Researcher: The target is the bacterial ribonuclease VapC: MRVFLDTNVLVAAFATRGLCADVLRDVLAEHELVVGEVVLAELGRALTRRLRLPETAVEEILEFLREHEVVPKPKEPASLPVRDLADRWILASALAARANVLITGDRDLLDIAAPAPLRILDPRAFWELARRRR

The starting design is a 76-residue minibinder: MRRRSRTRALLLRDPGDFLLRTGHGDNAARYFEDELAELAARLAADPDDERARDRYANVDEDYRAAVEQYRRRRAA

Predicted complex (target, then binder):
């Protein structure tokens, strides 16, 4: 599957062992990681400003992610009824990436009816699917 | 071995260990603490903010994992 992870899932996945790290590791091993330029920009800002990482550590993470498929920022944010503009850009990016799954913890995204074949799952729901296939 | 090659191997196999193994475990723990404080302030201002409540629960889970991982590494 083509799997698109939102910014906060990626922050948690690199910050600590746990569900998000396990999800990322599974995607890297068993699926196709697809990343958006919107997400890379948001992630770079979060790593720099909120985690206060040095530029070298931030670059190592971003360069690693850029080894996978990267979709450019879409021309328009998604028109679906989502309150937060950032969420509309995330959704538009996942759709432009032709992702099968968008993994997010954001309730506003989880509650929308995504256009097929996109499924919007939280990390736990995705992890439970991965376990069943094993 | 080149640094990029060892970094790539770590990120592929154990992405959640990256910050701790590169010396940034305190930064990770502080990040989750700051997120929890921000979300707690939002809930104090609006106790019915369901998005903040859900986010707080998720971040708290990540924070506990980060503190546990950091303490085990220091003890080793």

What does the site look like?

Modeller: The target offers a hydrophobic patch around F14, L28, L53 and F64, facing the binder's first three helices. The binder's fourth helix reaches the target's T16–R17 loop and its acidic D87, D106 and D108. All structures and binding effects here are computed, not measured.

Researcher: What happens with D to R at position 34 and R to K at position 51?

Modeller: The pair is expected to enhance affinity. Binder D34 has no steady contact, whereas arginine hydrogen-bonds to the backbone of target R50, despite lying near target R52. Binder K51 keeps the arginine's salt bridges to target D106 and D108, though here not to D87. Either mutation could be responsible, and both enter the working design.

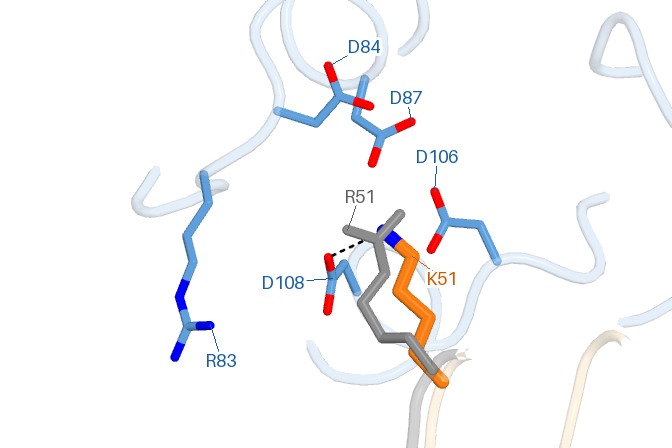
R to K at binder position 51 near target D87, D106 and D108, with the old side chain gray, the new one orange and target residues blue. Only one of the repeated predictions is pictured each time, with dashes for its possible hydrogen bonds; a bond that most other predictions lack is treated as absent in the text.

Researcher: How about T to V at position 7, E to R at 50 and A to N at 65?

Modeller: These are predicted to be beneficial and are carried forward. Binder V7 rests against target E60, as threonine does. Binder R50 gains packing on target R107 despite their like charges. Where alanine only grazes the target's T16 and R17, N65 packs on both and hydrogen-bonds to the R17 backbone, a plausible but unisolated source of the gain.

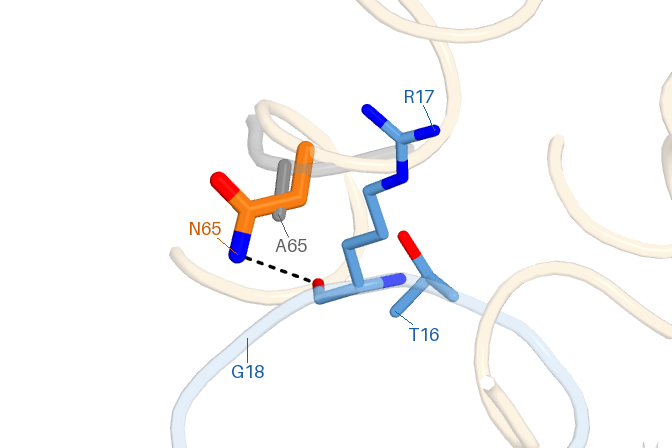
A to N at binder position 65, beside target T16, R17 and G18.

Researcher: And A to E at position 57 with D to E at 62?

Modeller: This candidate is computed to be unfavorable, so the working design stands. Binder position 57 makes no lasting contact either way. The longer E62 shifts from target T16 to A12, and binder N65 stops packing on target R17, suggesting a looser hold on that loop.

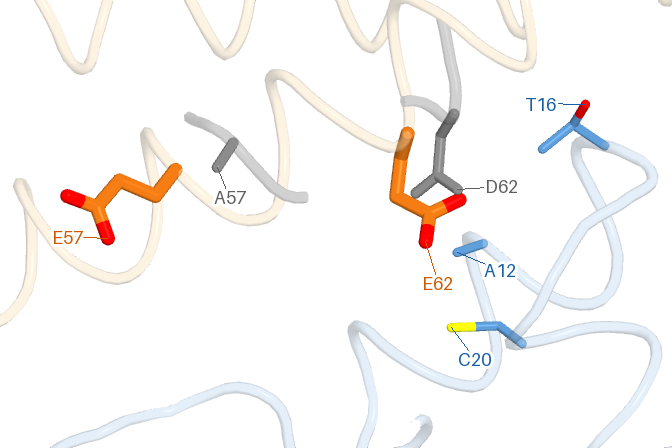
D to E at binder position 62 and A to E at 57, with target A12, T16 and C20.

Researcher: What of L to G at position 12 and K to E at 51?

Modeller: They are expected to reduce affinity sharply and are dropped. Glycine gives up binder L12's hydrophobic packing on target L28 and F64. In the working design, binder K51 pairs with target D84, D87, D106 and D108; glutamate instead puts negative charge beside the last two. Both changes probably hurt.

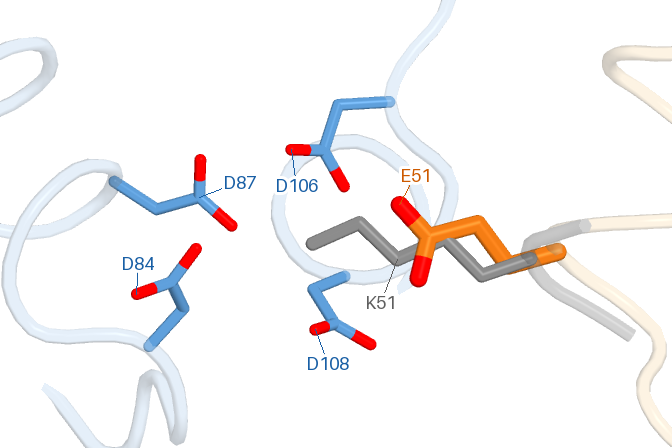
K to E at binder position 51, with target D84, D87, D106 and D108.

Researcher: Suppose we take R to K at position 8, R to E at 13 and G to L at 16?

Modeller: That is predicted to be strongly deleterious, with no reliable placement of the binder, so it is set aside. In the working design, binder R8 contacts target F64 and E67, while binder R13 merely brushes target R25. Binder G16 makes backbone hydrogen bonds with target A13 and R17, an approach that may leave no room for leucine.

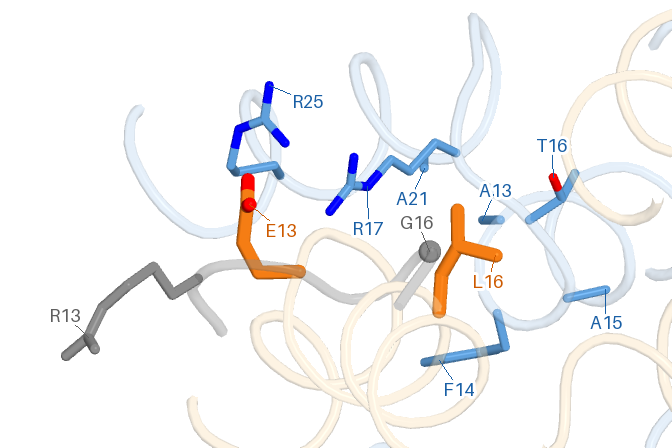
G to L at binder position 16 and R to E at 13, overlaid on the earlier pose near target A13, R17 and R25.

Researcher: How do L to F at position 19 and R to M at 55 fare?

Modeller: The combination is computed to be unfavorable and is not kept. Binder F19 retains leucine's contacts with target A15 and L53 and also reaches F14, L47 and L51, but binder N27 stops packing on target L53. M55 loses arginine's faint touch on target N8. The larger ring may displace its neighbors, though the cause is unresolved.

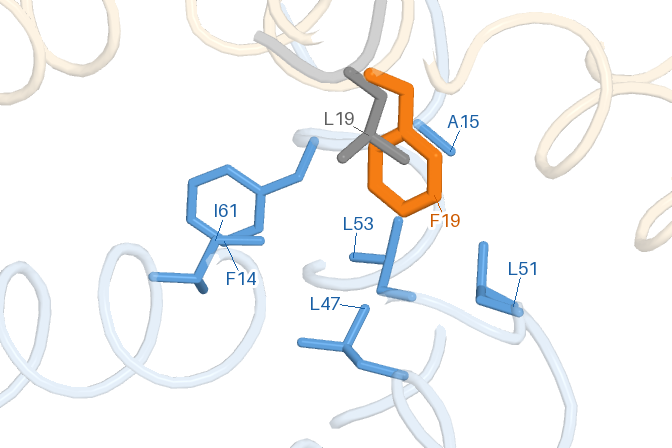
L to F at binder position 19, among target F14, A15, L47, L51 and L53.

Researcher: Consider L to R at position 11, N to K at 27 and F to I at 32.

Modeller: Together they are expected to reduce affinity greatly and are discarded. Binder R11 trades packing on target F14 and F64 for a salt bridge to E60. K27 loses asparagine's hydrogen bonds to the backbone of target L51 and R52, and I32 keeps target T16 but loses A15. The new charge pairing apparently cannot cover these losses.

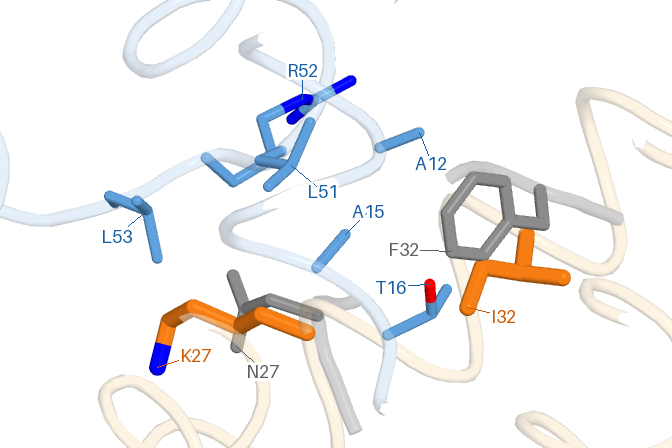
N to K at binder position 27 and F to I at 32, with target A15, T16, L51, R52 and L53.

Researcher: What about L to F at position 11, F to K at 18 and R to L at 50?

Modeller: These are predicted to be highly deleterious and go no further. No trustworthy pose emerges, so only the old contacts are known: binder L11 on target F14 and F64, binder F18 on target E60 and I61, and binder R50 on target R107. Crowding at 11 or a charge against target I61 might explain it.

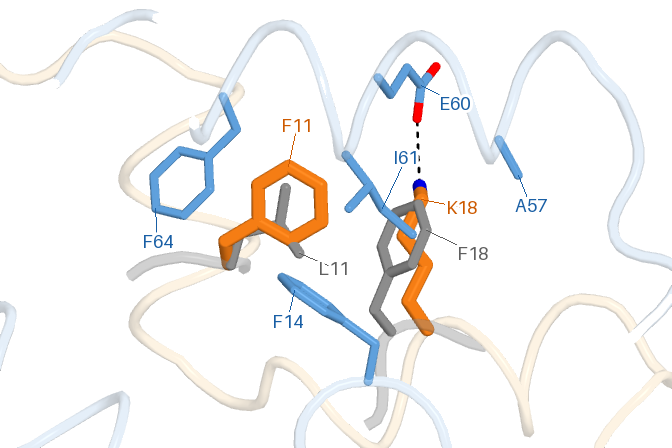
L to F at binder position 11 and F to K at 18, with target F14, E60, I61 and F64.

Researcher: And G to E at position 16, D to Y at 17 and E to Q at 35?

Modeller: This set is computed to be very unfavorable, again without a dependable pose, and the working design stays. It removes the charges that pair binder D17 with target R17 and binder E35 with target R50. It also adds a side chain where binder G16 meets the target's backbone. Any of these could contribute.

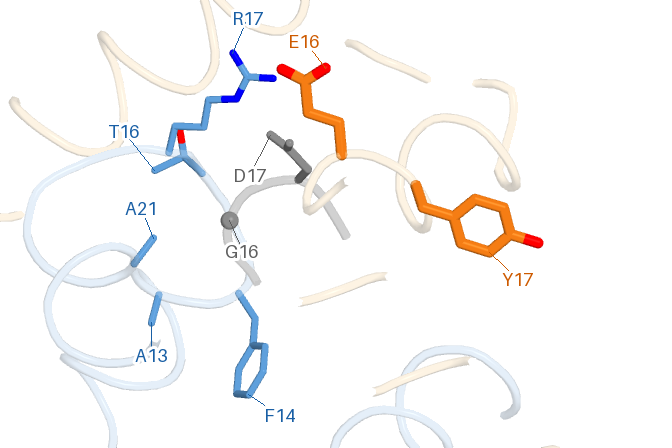
G to E at binder position 16 and D to Y at 17, overlaid on the earlier pose near target A13, T16 and R17.

Researcher: What does G to A at position 16 do with R to M at 55?

Modeller: It is expected to reduce affinity substantially and is not adopted. Binder A16 keeps the backbone bond to target A13 but loses the one to R17, as does binder N65. M55 only skims target G105. Since M55 also appears in a milder setback, I suspect that even a methyl group at 16 disturbs the loop.

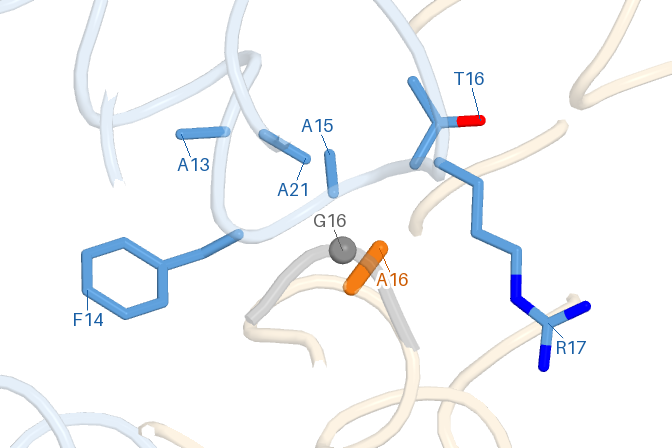
G to A at binder position 16, beside target A13, T16 and R17.

Researcher: How about R to M at position 4 and D to G at 62?

Modeller: The prediction is that they are deleterious, so neither is retained. Methionine cannot form binder R4's salt bridge to target E63, and glycine leaves little of binder D62's packing on target T16. Either loss could account for it.

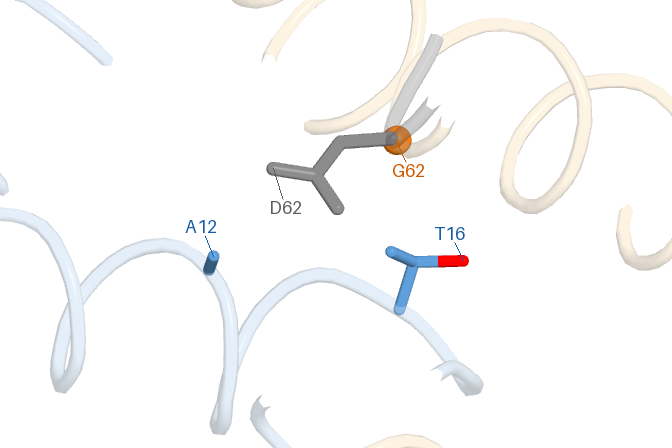
D to G at binder position 62, with target A12 and T16.

Researcher: Take R to E at position 13, D to K at 17 and A to V at 28.

Modeller: These are computed to be unfavorable and are left behind. Binder position 13 still hardly contacts target R25. K17 replaces the salt bridge to target R17 with like charges side by side. V28 sits on target A15 as alanine does, but binder L19 loses that contact and binder N27 loses its bond to target L51, perhaps through crowding.

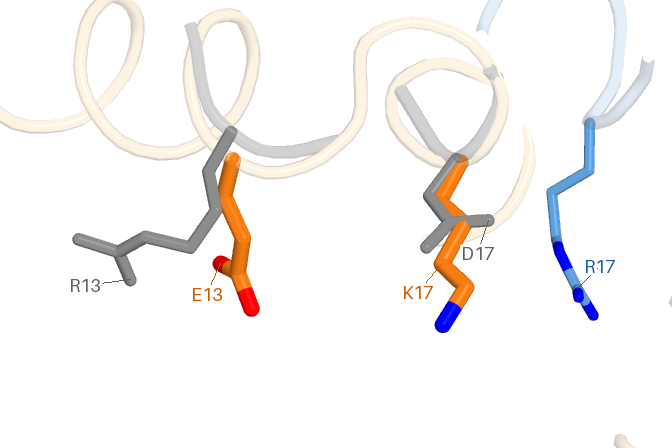
D to K at binder position 17 and R to E at 13, with target R17.

Researcher: And R to K at position 13, D to L at 17 and K to E at 51?

Modeller: This candidate is predicted to be strongly deleterious and is dropped. Binder K13 stays marginal at target R25. L17 packs on target R17 without a salt bridge, though binder D14 supplies one. Binder E51 again faces target D106 and D108, making repulsion a likely cause.

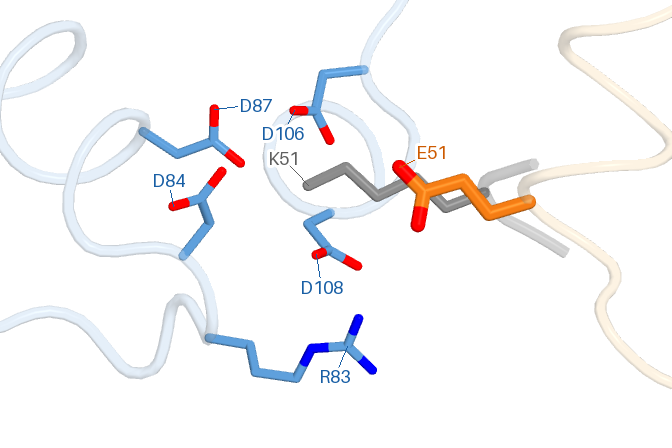
K to E at binder position 51, with target R83, D84, D87, D106 and D108.

Researcher: What follows from Y to K at position 31, K to H at 51 and E to Y at 61?

Modeller: They are expected to reduce affinity severely, with no credible pose, and are not carried forward. Binder Y31 normally lies against target V11, R50 and L51, while binder E61 only grazes target R124. Losing that ring may matter, as may putting a largely neutral histidine among the target's aspartates.

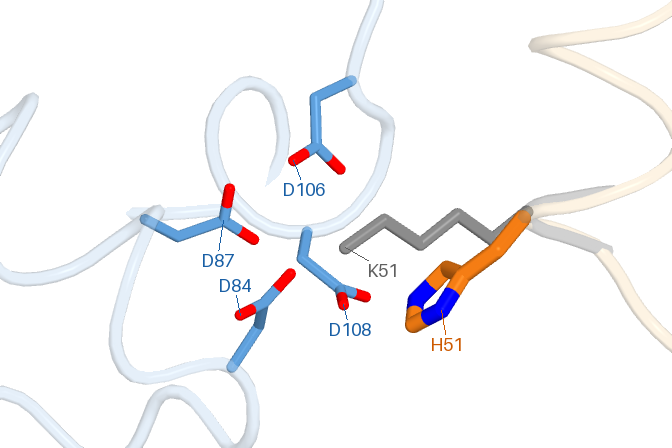
K to H at binder position 51, overlaid on the earlier pose near target D84, D87, D106 and D108.

Researcher: What about R to I at position 4 and Q to W at 69?

Modeller: The pair is computed to be unfavorable, leaving the working design unchanged. Binder I4 loses the salt bridge to target E63. W69 still packs on target R17 but lacks glutamine's hydrogen bonds to T16 and the R17 backbone, so bulk seems a poor substitute for polar pairing here.

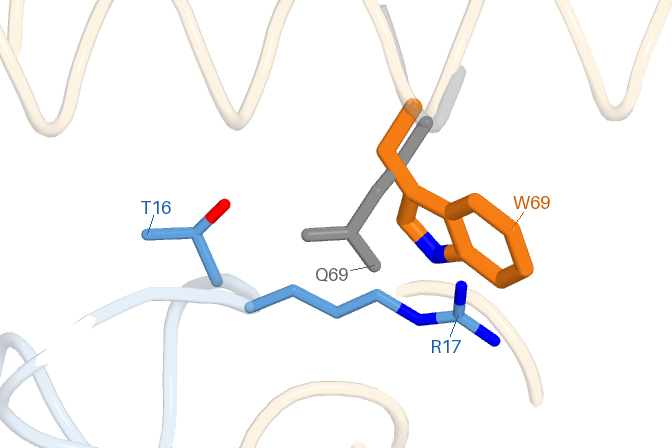
Q to W at binder position 69, with target T16 and R17.

Researcher: Consider L to R at position 11, D to A at 17 and R to H at 50.

Modeller: These are predicted to be markedly deleterious and are set aside. Binder R11 again abandons target F14 and F64 for E60. A17 loses the salt bridge to target R17 but bonds to the A13 backbone, and H50 lets go of target R107. The recurring loss of hydrophobic packing is a likely contributor.

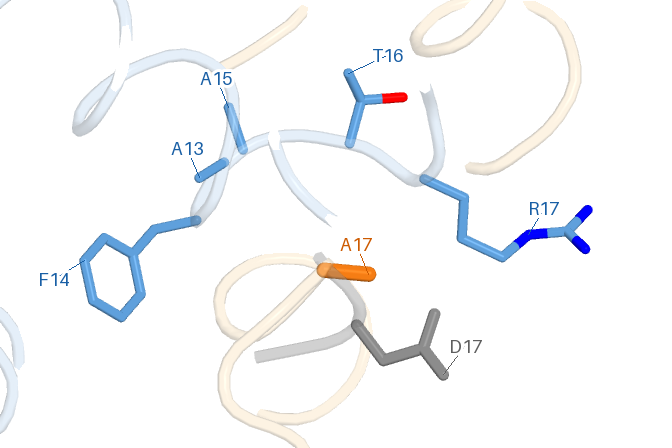
D to A at binder position 17, with target A13 through R17.

Researcher: And R to S at position 2, D to G at 17 and N to D at 58?

Modeller: This candidate is expected to enhance affinity and becomes the working design. Binder positions 2 and 58 have no steady contact before or after. G17 scarcely meets target R17, but binder D14 takes over the salt bridge, and binder R55 packs on target N8. The contacts do not settle the cause, since D14 also makes that bridge in poorer candidates.

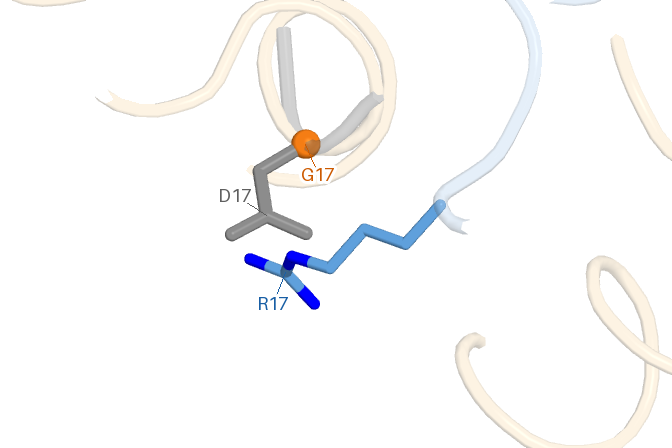
D to G at binder position 17, beside target R17.

Researcher: Which design comes out best overall?

Modeller: This one, with S2, V7, G17, R34, R50, K51, D58 and N65, is predicted to bind far better than the start, with a confidently modelled interface: MSRRSRVRALLLRDPGGFLLRTGHGDNAARYFERELAELAARLAADPDDRKARDRYADVDEDYRNAVEQYRRRRAA

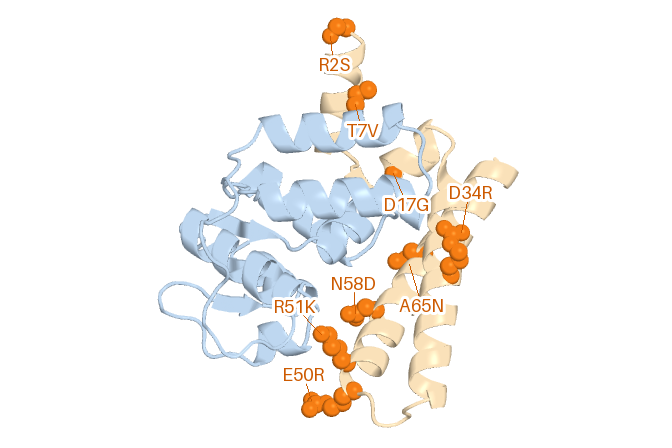
The whole final complex, with the target pale blue, the binder pale orange and side chains that differ from the start as orange spheres.

Researcher: So what does this target want from a binder?

Modeller: Mutations come in groups, so individual roles are inferred. The predictions favor hydrophobic side chains at binder L11, L12, F18 and L19 against target F14, L28, F64, I61 and L53, with aromatic Y31 and F32 alongside. They favor glycine at binder position 16, and polar N27, R34, N65 and Q69 to hydrogen-bond with the target's backbone. Positive charge suits binder position 51, facing target D106 and D108, and positions 4 and 8, near the target's glutamates. Binder acids suit target R17 and R50, though the partner for R17 can sit at 14 or 17.

They argue against any side chain at binder position 16, an acid at 51, and charges in place of the hydrophobic residues, even when a new salt bridge results.